# Substitutions in a helical minibinder against a ketosteroid isomerase-like protein

How can a small helical protein grip a surface where oily and polar groups lie side by side? The target, a bacterial ketosteroid isomerase-like protein, poses this problem with hydrophobic strand residues bordered by acidic loops and helices bearing serines and phenylalanines. The binder is a minibinder of two helices joined by a loop.

Target sequence: MSQQQNIAIAQRLLEGIGSGRSPEDIAALCATDLRFEIQGDAGVLPWIGHRVGRAALADFIREIRLRTESIAFEVEDIVTSDTRAAIIGALKTRIKATDKVIDCQFAIILTLADGLIARFQMLEDSFAVSKAAGIIPVATFER

Starting binder sequence: SEREERRRFARTEIRVVEDQLETLAELLEIAEENGDEKAAEIIRSMMGKFRETLRELRRMMES

Backbone model:
């Protein structure tokens, strides 16, 4: 696939997530057997881990809308190859249950095949995520 | 105990951050292959922060 097409797919994903569009409509950008991974300590938040199927992305979008408030989400660059698009940026996200903020850089790495997202990987500062989710005492890990 | 919980948490997070660094190294190769110096600099900065996080987690293992 062309790098221009890969950038366009990445942009459509970002626009969908930032809109009020249904999670299932956004997940339609993906292959039905999507490989989905959000790197981190499993069990800290419901979307951390590895799943198969486009429903994983729909569930992720639904859960972040329910459980978090996006304070800031800035795309700094999109890196592309023939088969990939990586969205690199910075985010600030409030966890509603703890009222704590995740403030870190992130990468969303898409593998593209046949005009569809075949793999979705997201990484962010998992240590900061664990602290904000309340898994470890905040006083022990002053920022 | 809190000390044992801190060490268990640190051990788990060390593995996670090491995996994240491997992923970032792959992404850095793509950015460098493309000659995308802006992206490469951002990725290197992320890797540096994650290496600093590893040092902190390893100190937790020692305490």
């Amino acid at each position: 696939m062309s790098q221009q097409q890969n950038i366009a797919i990445a942009q459509r994903l970002l626009e969908g997530i930032g809109s009020g569009r249904s999670p299932e409509d956004i997940a339609a950008l993906c292959a039905t057997d999507l490989r989905f991974e959000i790197q981190g300590d499993a069990g800290v938040l419901p979307w951390i881990g590895h799943r198969v199927g486009r429903a994983a992305l729909a569930d992720f979008i639904r859960e972040i809308r329910l459980r978090t408030e996006s304070i800031a989400f800035e795309v700094e660059d999109i890196v592309t190859s023939d088969t990939r698009a990586a969205i690199i940026g910075a985010l600030k996200t409030r966890i509603k249950a703890t009222d704590k903020v995740i403030d870190c850089q992130f990468a969303i790495i898409l593998t593209l095949a046949d005009g569809l997202i075949a793999r979705f990987q997201m990484l962010e500062d998992s240590f900061a995520v664990s602290k904000a989710a309340g898994i470890i005492p905040v006083a022990t890990f002053e920022r | 105990s809190e000390r044992e919980e801190r060490r268990r948490f640190a051990r788990t997070e060390i593995r996670v951050v090491e995996d994240q660094l491997e992923t970032l190294a792959e992404l850095l190769e793509i950015a460098e292959e493309n000659g995308d110096e802006k992206a490469a600099e951002i990725i290197r900065s992320m890797m540096g922060k994650f290496r600093e996080t590893l040092r902190e987690l390893r100190r937790m293992m020692e305490s």

All structures and effects on binding described here are computed, not measured. Each step alters the reference, meaning the best design so far, and is compared with it.

## Step 1: valine 16 to methionine and lysine 38 to isoleucine

What does a hydrophobic substitution in each helix do?

Prediction: The modelled interface deteriorates sharply. Met16 rests on target Gly40 as valine did, but Ile38 cannot replace lysine's hydrogen bond to the backbone of target Glu76. Binder Phe9 also leaves target Phe127 and Ser130. Either substitution could be responsible.

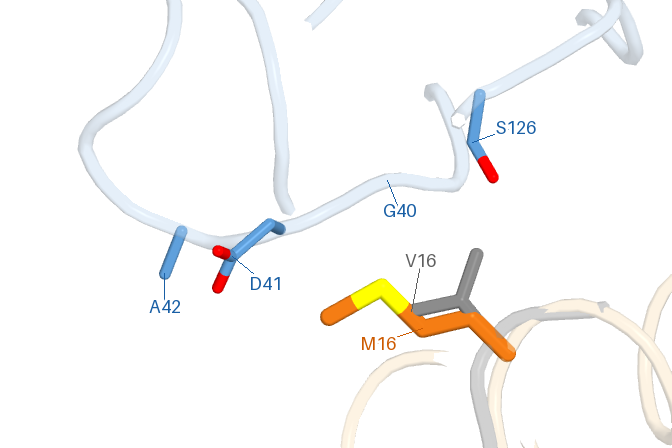
Valine 16 to methionine near target Gly40 and Asp41, with the old side chain gray, the new one orange and target residues blue. In every panel, a dashed line is a polar contact in that particular model; the text follows the consensus of the predictions, so the two can differ.

## Step 2: alanine 31 to tryptophan

How does a large ring fare late in the first helix?

Prediction: It is predicted to weaken binding. Alanine only grazes target Val79, whereas tryptophan lies against Val79 and Thr80 and hydrogen-bonds to the Thr80 backbone. However, binder Asn34 loses its own bond to that backbone, and binder Leu27 leaves target Ala86. The ring probably displaces useful neighbors.

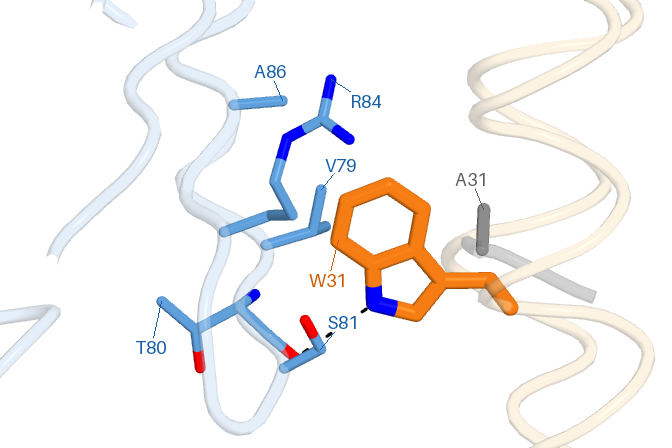
Alanine 31 to tryptophan beside target Val79 and Thr80.

## Step 3: glutamate 26 to aspartate and glutamate 56 to glutamine

What follows from shortening one acid and neutralizing another?

Prediction: The pair is predicted to be harmless, with no clear gain. In the first helix, position 26 gives up a marginal touch on target Arg84. In the second, Gln56 only brushes target Phe127, which glutamate leans on. Neither charge nor contact at these positions changes enough to register.

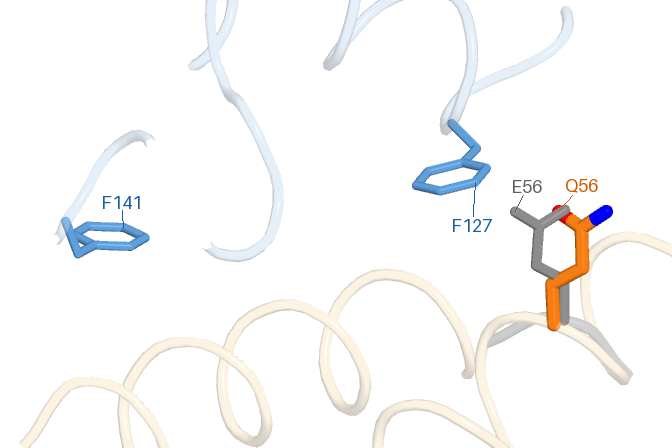
Glutamate 56 to glutamine near target Phe127 and Phe141.

## Step 4: glutamate 56 to asparagine

How does a shorter amide compare here?

Prediction: It comes out behind in the prediction. Asn56 no longer reaches target Phe127, and binder Phe9 loses target Ile136. Since glutamine is tolerated in step 3, length probably matters more than charge.

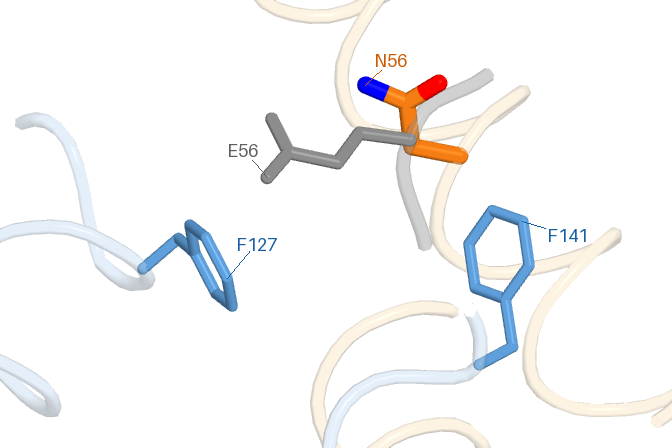
Glutamate 56 to asparagine near target Phe127 and Phe141.

## Step 5: glutamate 13 to glutamine

Does the charge at this first-helix position matter?

Prediction: The modelled interface is essentially unchanged. Glutamine keeps glutamate's hydrogen bonds to target Ser126 and Ser130 while removing a negative charge near target Asp41. That apparent repulsion seems to cost little.

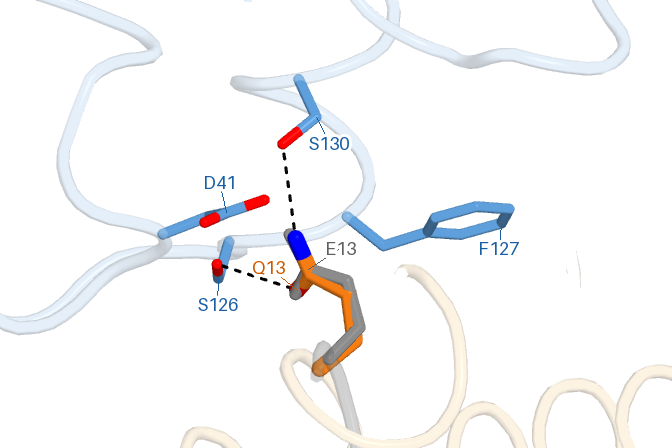
Glutamate 13 to glutamine among target Asp41, Ser126 and Ser130.

## Step 6: glutamate 26 to aspartate and methionine 46 to isoleucine

What happens when the shorter acid accompanies a branched residue in the second helix?

Prediction: The pair is predicted to strengthen binding and becomes the reference. Asp26 has no lasting target contact. Ile46 keeps methionine's contact with target Gln105 but drops Phe106. Elsewhere, binder Val16 meets target Ser126, and binder Gln20 gains a hydrogen bond to the backbone of target Gln39. The stiffer isoleucine may seat the helices better, although neither substitution is tested alone.

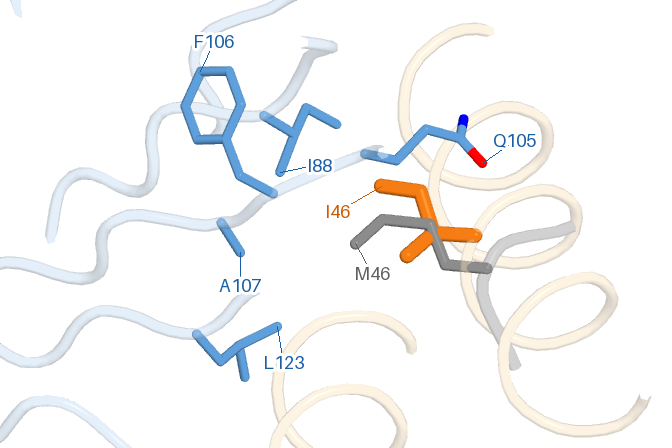
Methionine 46 to isoleucine near target Ile88, Gln105 and Phe106.

## Step 7: isoleucine 46 to leucine

Does it matter where the side chain branches?

Prediction: Leucine is predicted to weaken binding greatly. It extends beyond target Gln105 to Phe106 and Ala107, and binder Lys49 gains a salt bridge to target Asp125. Yet binder Phe9, Glu13 and Val16 lose packing against target Ser130 or Ser126. Branching next to the backbone, which leucine and methionine both lack, may help keep the first helix in place.

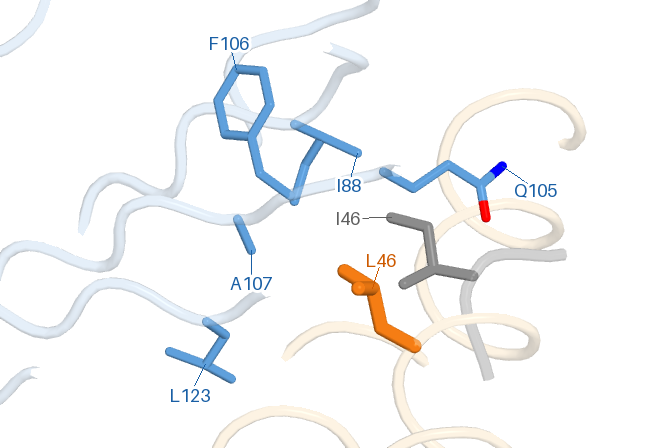
Isoleucine 46 to leucine near target Gln105, Phe106 and Ala107.

## Step 8: threonine 12 to lysine

What does an added positive charge in the first helix do?

Prediction: The design comes out level in the prediction. Threonine scarcely meets target Asp41, while lysine lies against it and forms a salt bridge. Water may compete well enough for both charges to cancel the benefit.

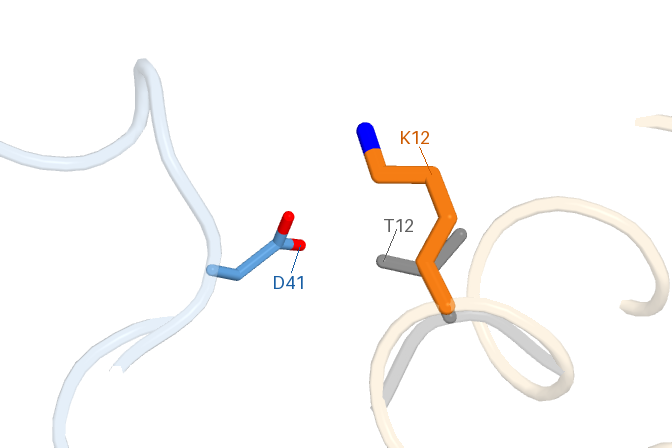
Threonine 12 to lysine beside target Asp41.

## Step 9: glutamate 13 to arginine

What about reversing the neighboring charge?

Prediction: The modelled interface deteriorates severely. Arginine forms a salt bridge with target Asp41 but abandons the hydrogen bonds to Ser126 and Ser130. Binder Phe9 also loses target Phe127, Ser130 and Ile136. The serine bonds, which glutamine preserves, appear more valuable than matching charges.

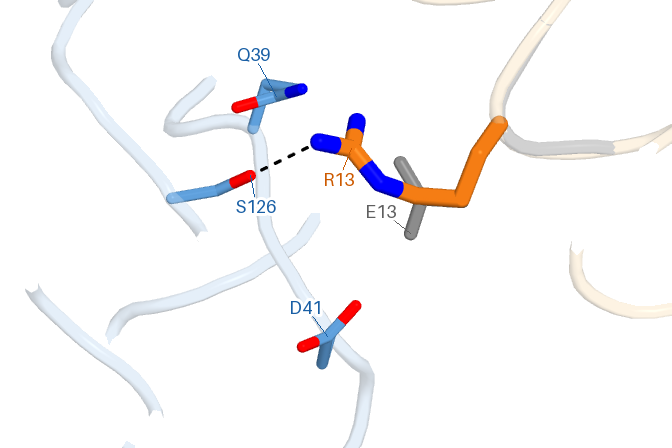
Glutamate 13 to arginine near target Asp41 and Ser126, with the old binder laid onto the new pose.

## Step 10: glutamate 13 to lysine

How does a slimmer base behave here?

Prediction: It falls far behind in the prediction. Lys13 holds neither target serine and finds no stable partner. The binder shifts, with its Leu27 meeting target Ile109 while its Phe9 again comes away. Lysine cannot accept hydrogen bonds as glutamate and glutamine can, which may explain the loss.

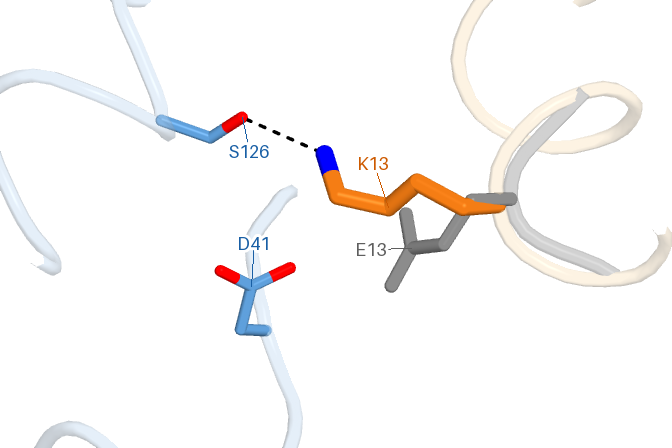
Glutamate 13 to lysine near target Asp41 and Ser126, with the old binder laid onto the new pose.

## Step 11: phenylalanine 9 to tyrosine and phenylalanine 50 to leucine

What comes of altering an aromatic residue in each helix?

Prediction: The pair is predicted to be very harmful. Tyr9 hydrogen-bonds to target Ser130 and reaches Asp41, but loses hydrophobic Ile136. Phe50 covers target Leu123, Glu124 and Asp125, whereas the smaller leucine only skims Asp125. Both substitutions sacrifice packing, and their costs cannot be separated.

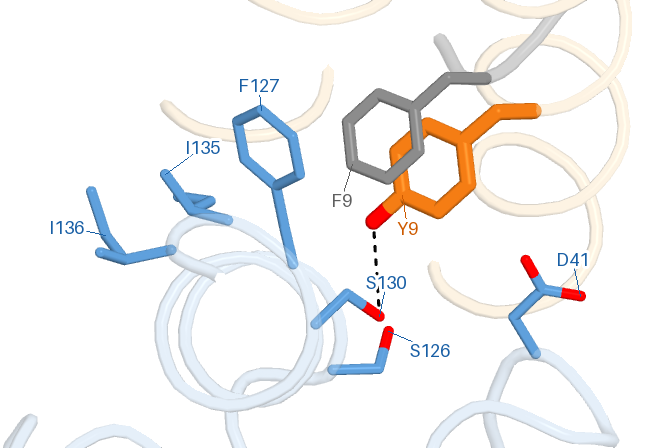
Phenylalanine 9 to tyrosine among target Asp41, Phe127, Ser130 and Ile136.

## Step 12: glutamine 20 to arginine and leucine 57 to phenylalanine

How does a larger side chain in each helix fit?

Prediction: The combination is predicted to weaken binding. Arg20 trades hydrogen bonds to the backbones of target Gln39 and Glu124 for a salt bridge with target Glu37. Phe57 loses leucine's contact with target Phe127. The binder moves and its Phe9 disengages, possibly because of either residue's extra bulk.

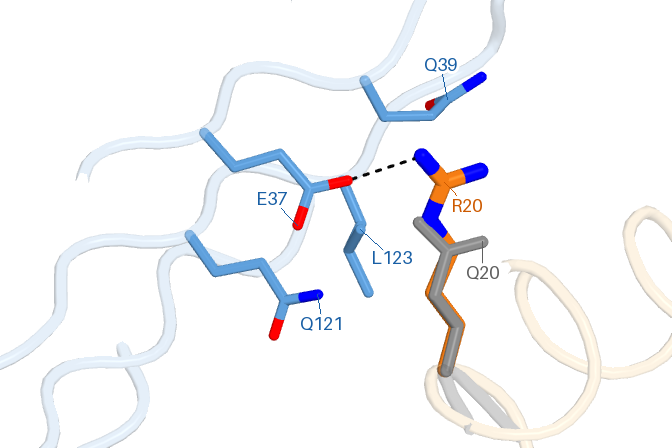
Glutamine 20 to arginine near target Glu37, Gln39 and Leu123, with the old binder laid onto the new pose.

## Step 13: glutamate 13 to tyrosine

What does a polar ring do in this position?

Prediction: The modelled interface deteriorates. Tyrosine spreads onto target Phe127 and keeps the hydrogen bond to Ser130, but loses the one to Ser126. Binder Phe9 and Val16 also lose their serine contacts. This again suggests that position 13 does best when bonded to both serines.

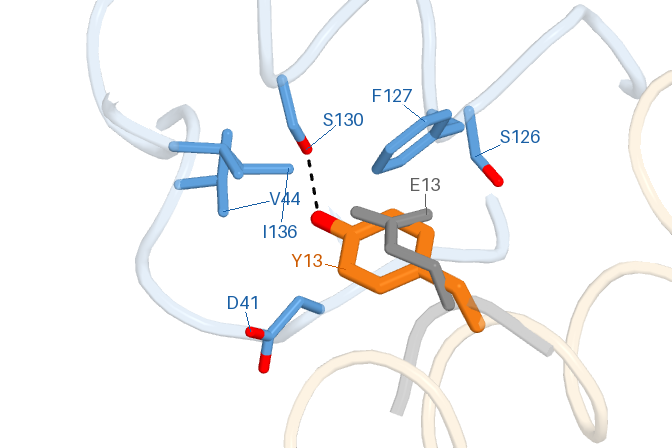
Glutamate 13 to tyrosine among target Asp41, Ser126, Phe127 and Ser130.

## Step 14: aspartate 36 to glutamate

What does lengthening an acid in the binder's loop do?

Prediction: It is predicted to leave binding about the same. Aspartate sits near the like charge of target Asp77, while glutamate rests on target Val79 instead. Relieving this repulsion seems to offer little.

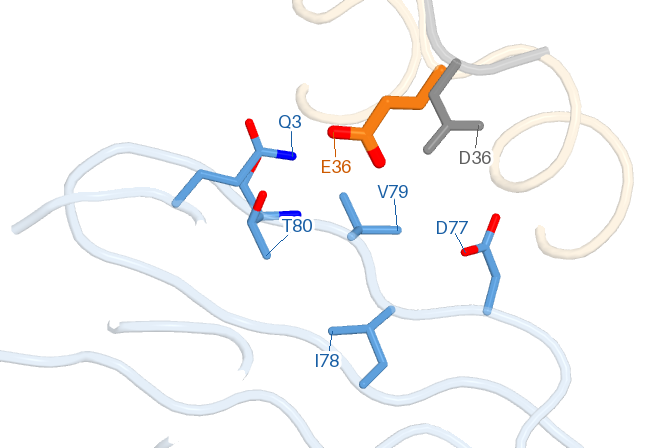
Aspartate 36 to glutamate near target Asp77 and Val79.

## Step 15: threonine 12 to tyrosine and isoleucine 30 to lysine

How do a ring and a base fare in the first helix?

Prediction: They come out far behind in the prediction. Tyr12 loses threonine's faint contact with target Asp41. Ile30 lightly touches target Val79, Thr80, Ser81 and Arg84, while lysine brushes only Ser81. Binder Phe9, Glu13 and Val16 also lose some packing, but the slight local changes do not explain so large a decline.

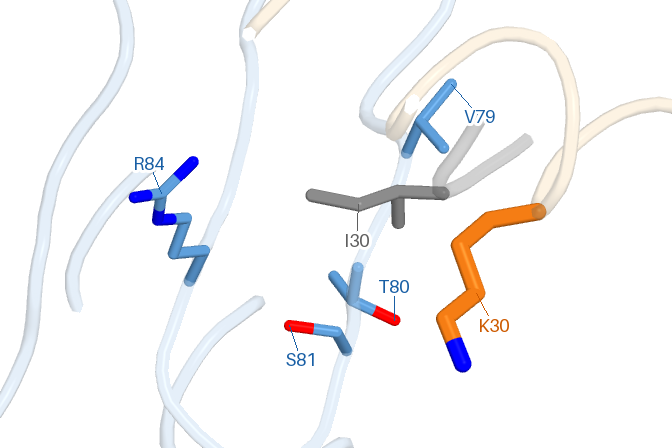
Isoleucine 30 to lysine near target Val79, Ser81 and Arg84.

## Step 16: glutamine 20 to histidine

What happens when a small ring replaces this mid-helix amide?

Prediction: Histidine is predicted to be helpful, and this design becomes the reference. It stays against target Gln39 and Leu123, though glutamine's two backbone hydrogen bonds disappear. Binder Val16 moves from target Ser126 to Gln39, and binder Ser45 hydrogen-bonds to target Gln105. The flat ring may fit more snugly, but the contacts alone do not account for the gain.

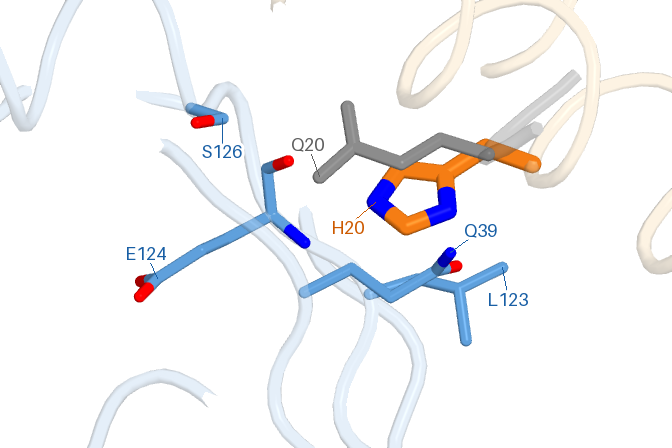
Glutamine 20 to histidine near target Gln39, Leu123 and Glu124.

## Step 17: aspartate 36 to asparagine

What does neutralizing the loop acid do?

Prediction: The modelled interface holds steady. Asparagine replaces the like-charge encounter with a hydrogen bond to target Asp77. Together with step 14, this suggests a tolerant position.

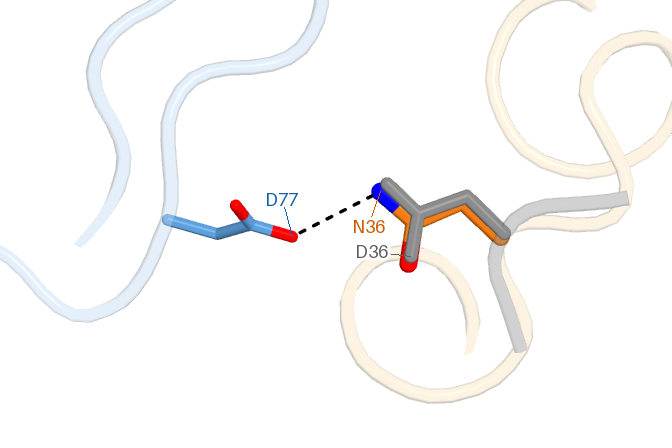
Aspartate 36 to asparagine beside target Asp77.

## Step 18: glutamate 2 to tyrosine

How does an aromatic residue fare at the binder's amino end?

Prediction: It comes out neither ahead nor behind in the prediction. Glutamate hardly reaches target Thr140. Tyrosine settles on target Phe141, but binder Met60 loses that same ring, so one contact may simply replace another.

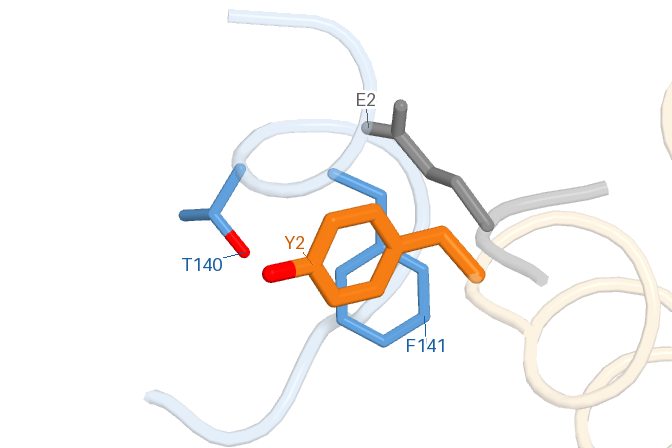
Glutamate 2 to tyrosine near target Thr140 and Phe141.

## The resulting design

The best design is that of step 16, which is predicted to bind more strongly than the start and has a confidently modelled interface. It carries glutamine 20 to histidine, glutamate 26 to aspartate and methionine 46 to isoleucine.

Final binder sequence: SEREERRRFARTEIRVVEDHLETLADLLEIAEENGDEKAAEIIRSIMGKFRETLRELRRMMES

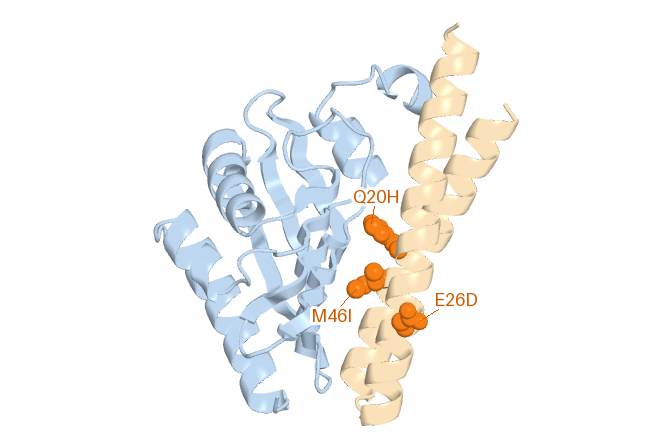
The final complex, with the target pale blue, the binder pale orange and side chains that differ from the start as orange spheres.

## What this target wants from a binder

The predictions favor an anchor early in the first helix. Binder Phe9 lies against target Phe127, Ser130 and Ile136, and many weaker designs disturb it. Beside it, position 13 is best as glutamate or glutamine, bonded to target Ser126 and Ser130.

Toward the center, the predictions favor histidine at position 20 against target Gln39 and Leu123, and isoleucine at position 46 against target Ile88 and Gln105. Binder Leu24, Leu27, Ile42 and Ile43 cover hydrophobic strand residues, while binder Phe50 covers target Glu124 and Asp125, although none of these is tested alone. Position 56 seems to need a side chain long enough to approach target Phe127, and loop position 36 accepts an acid or an amide.

The substitutions to avoid are bases or tyrosine at 13, tryptophan at 31, leucine at 46 and asparagine at 56. No design that adds a salt bridge comes out ahead here, so the predictions favor preserving fit and the paired serine hydrogen bonds over pursuing the target's acids.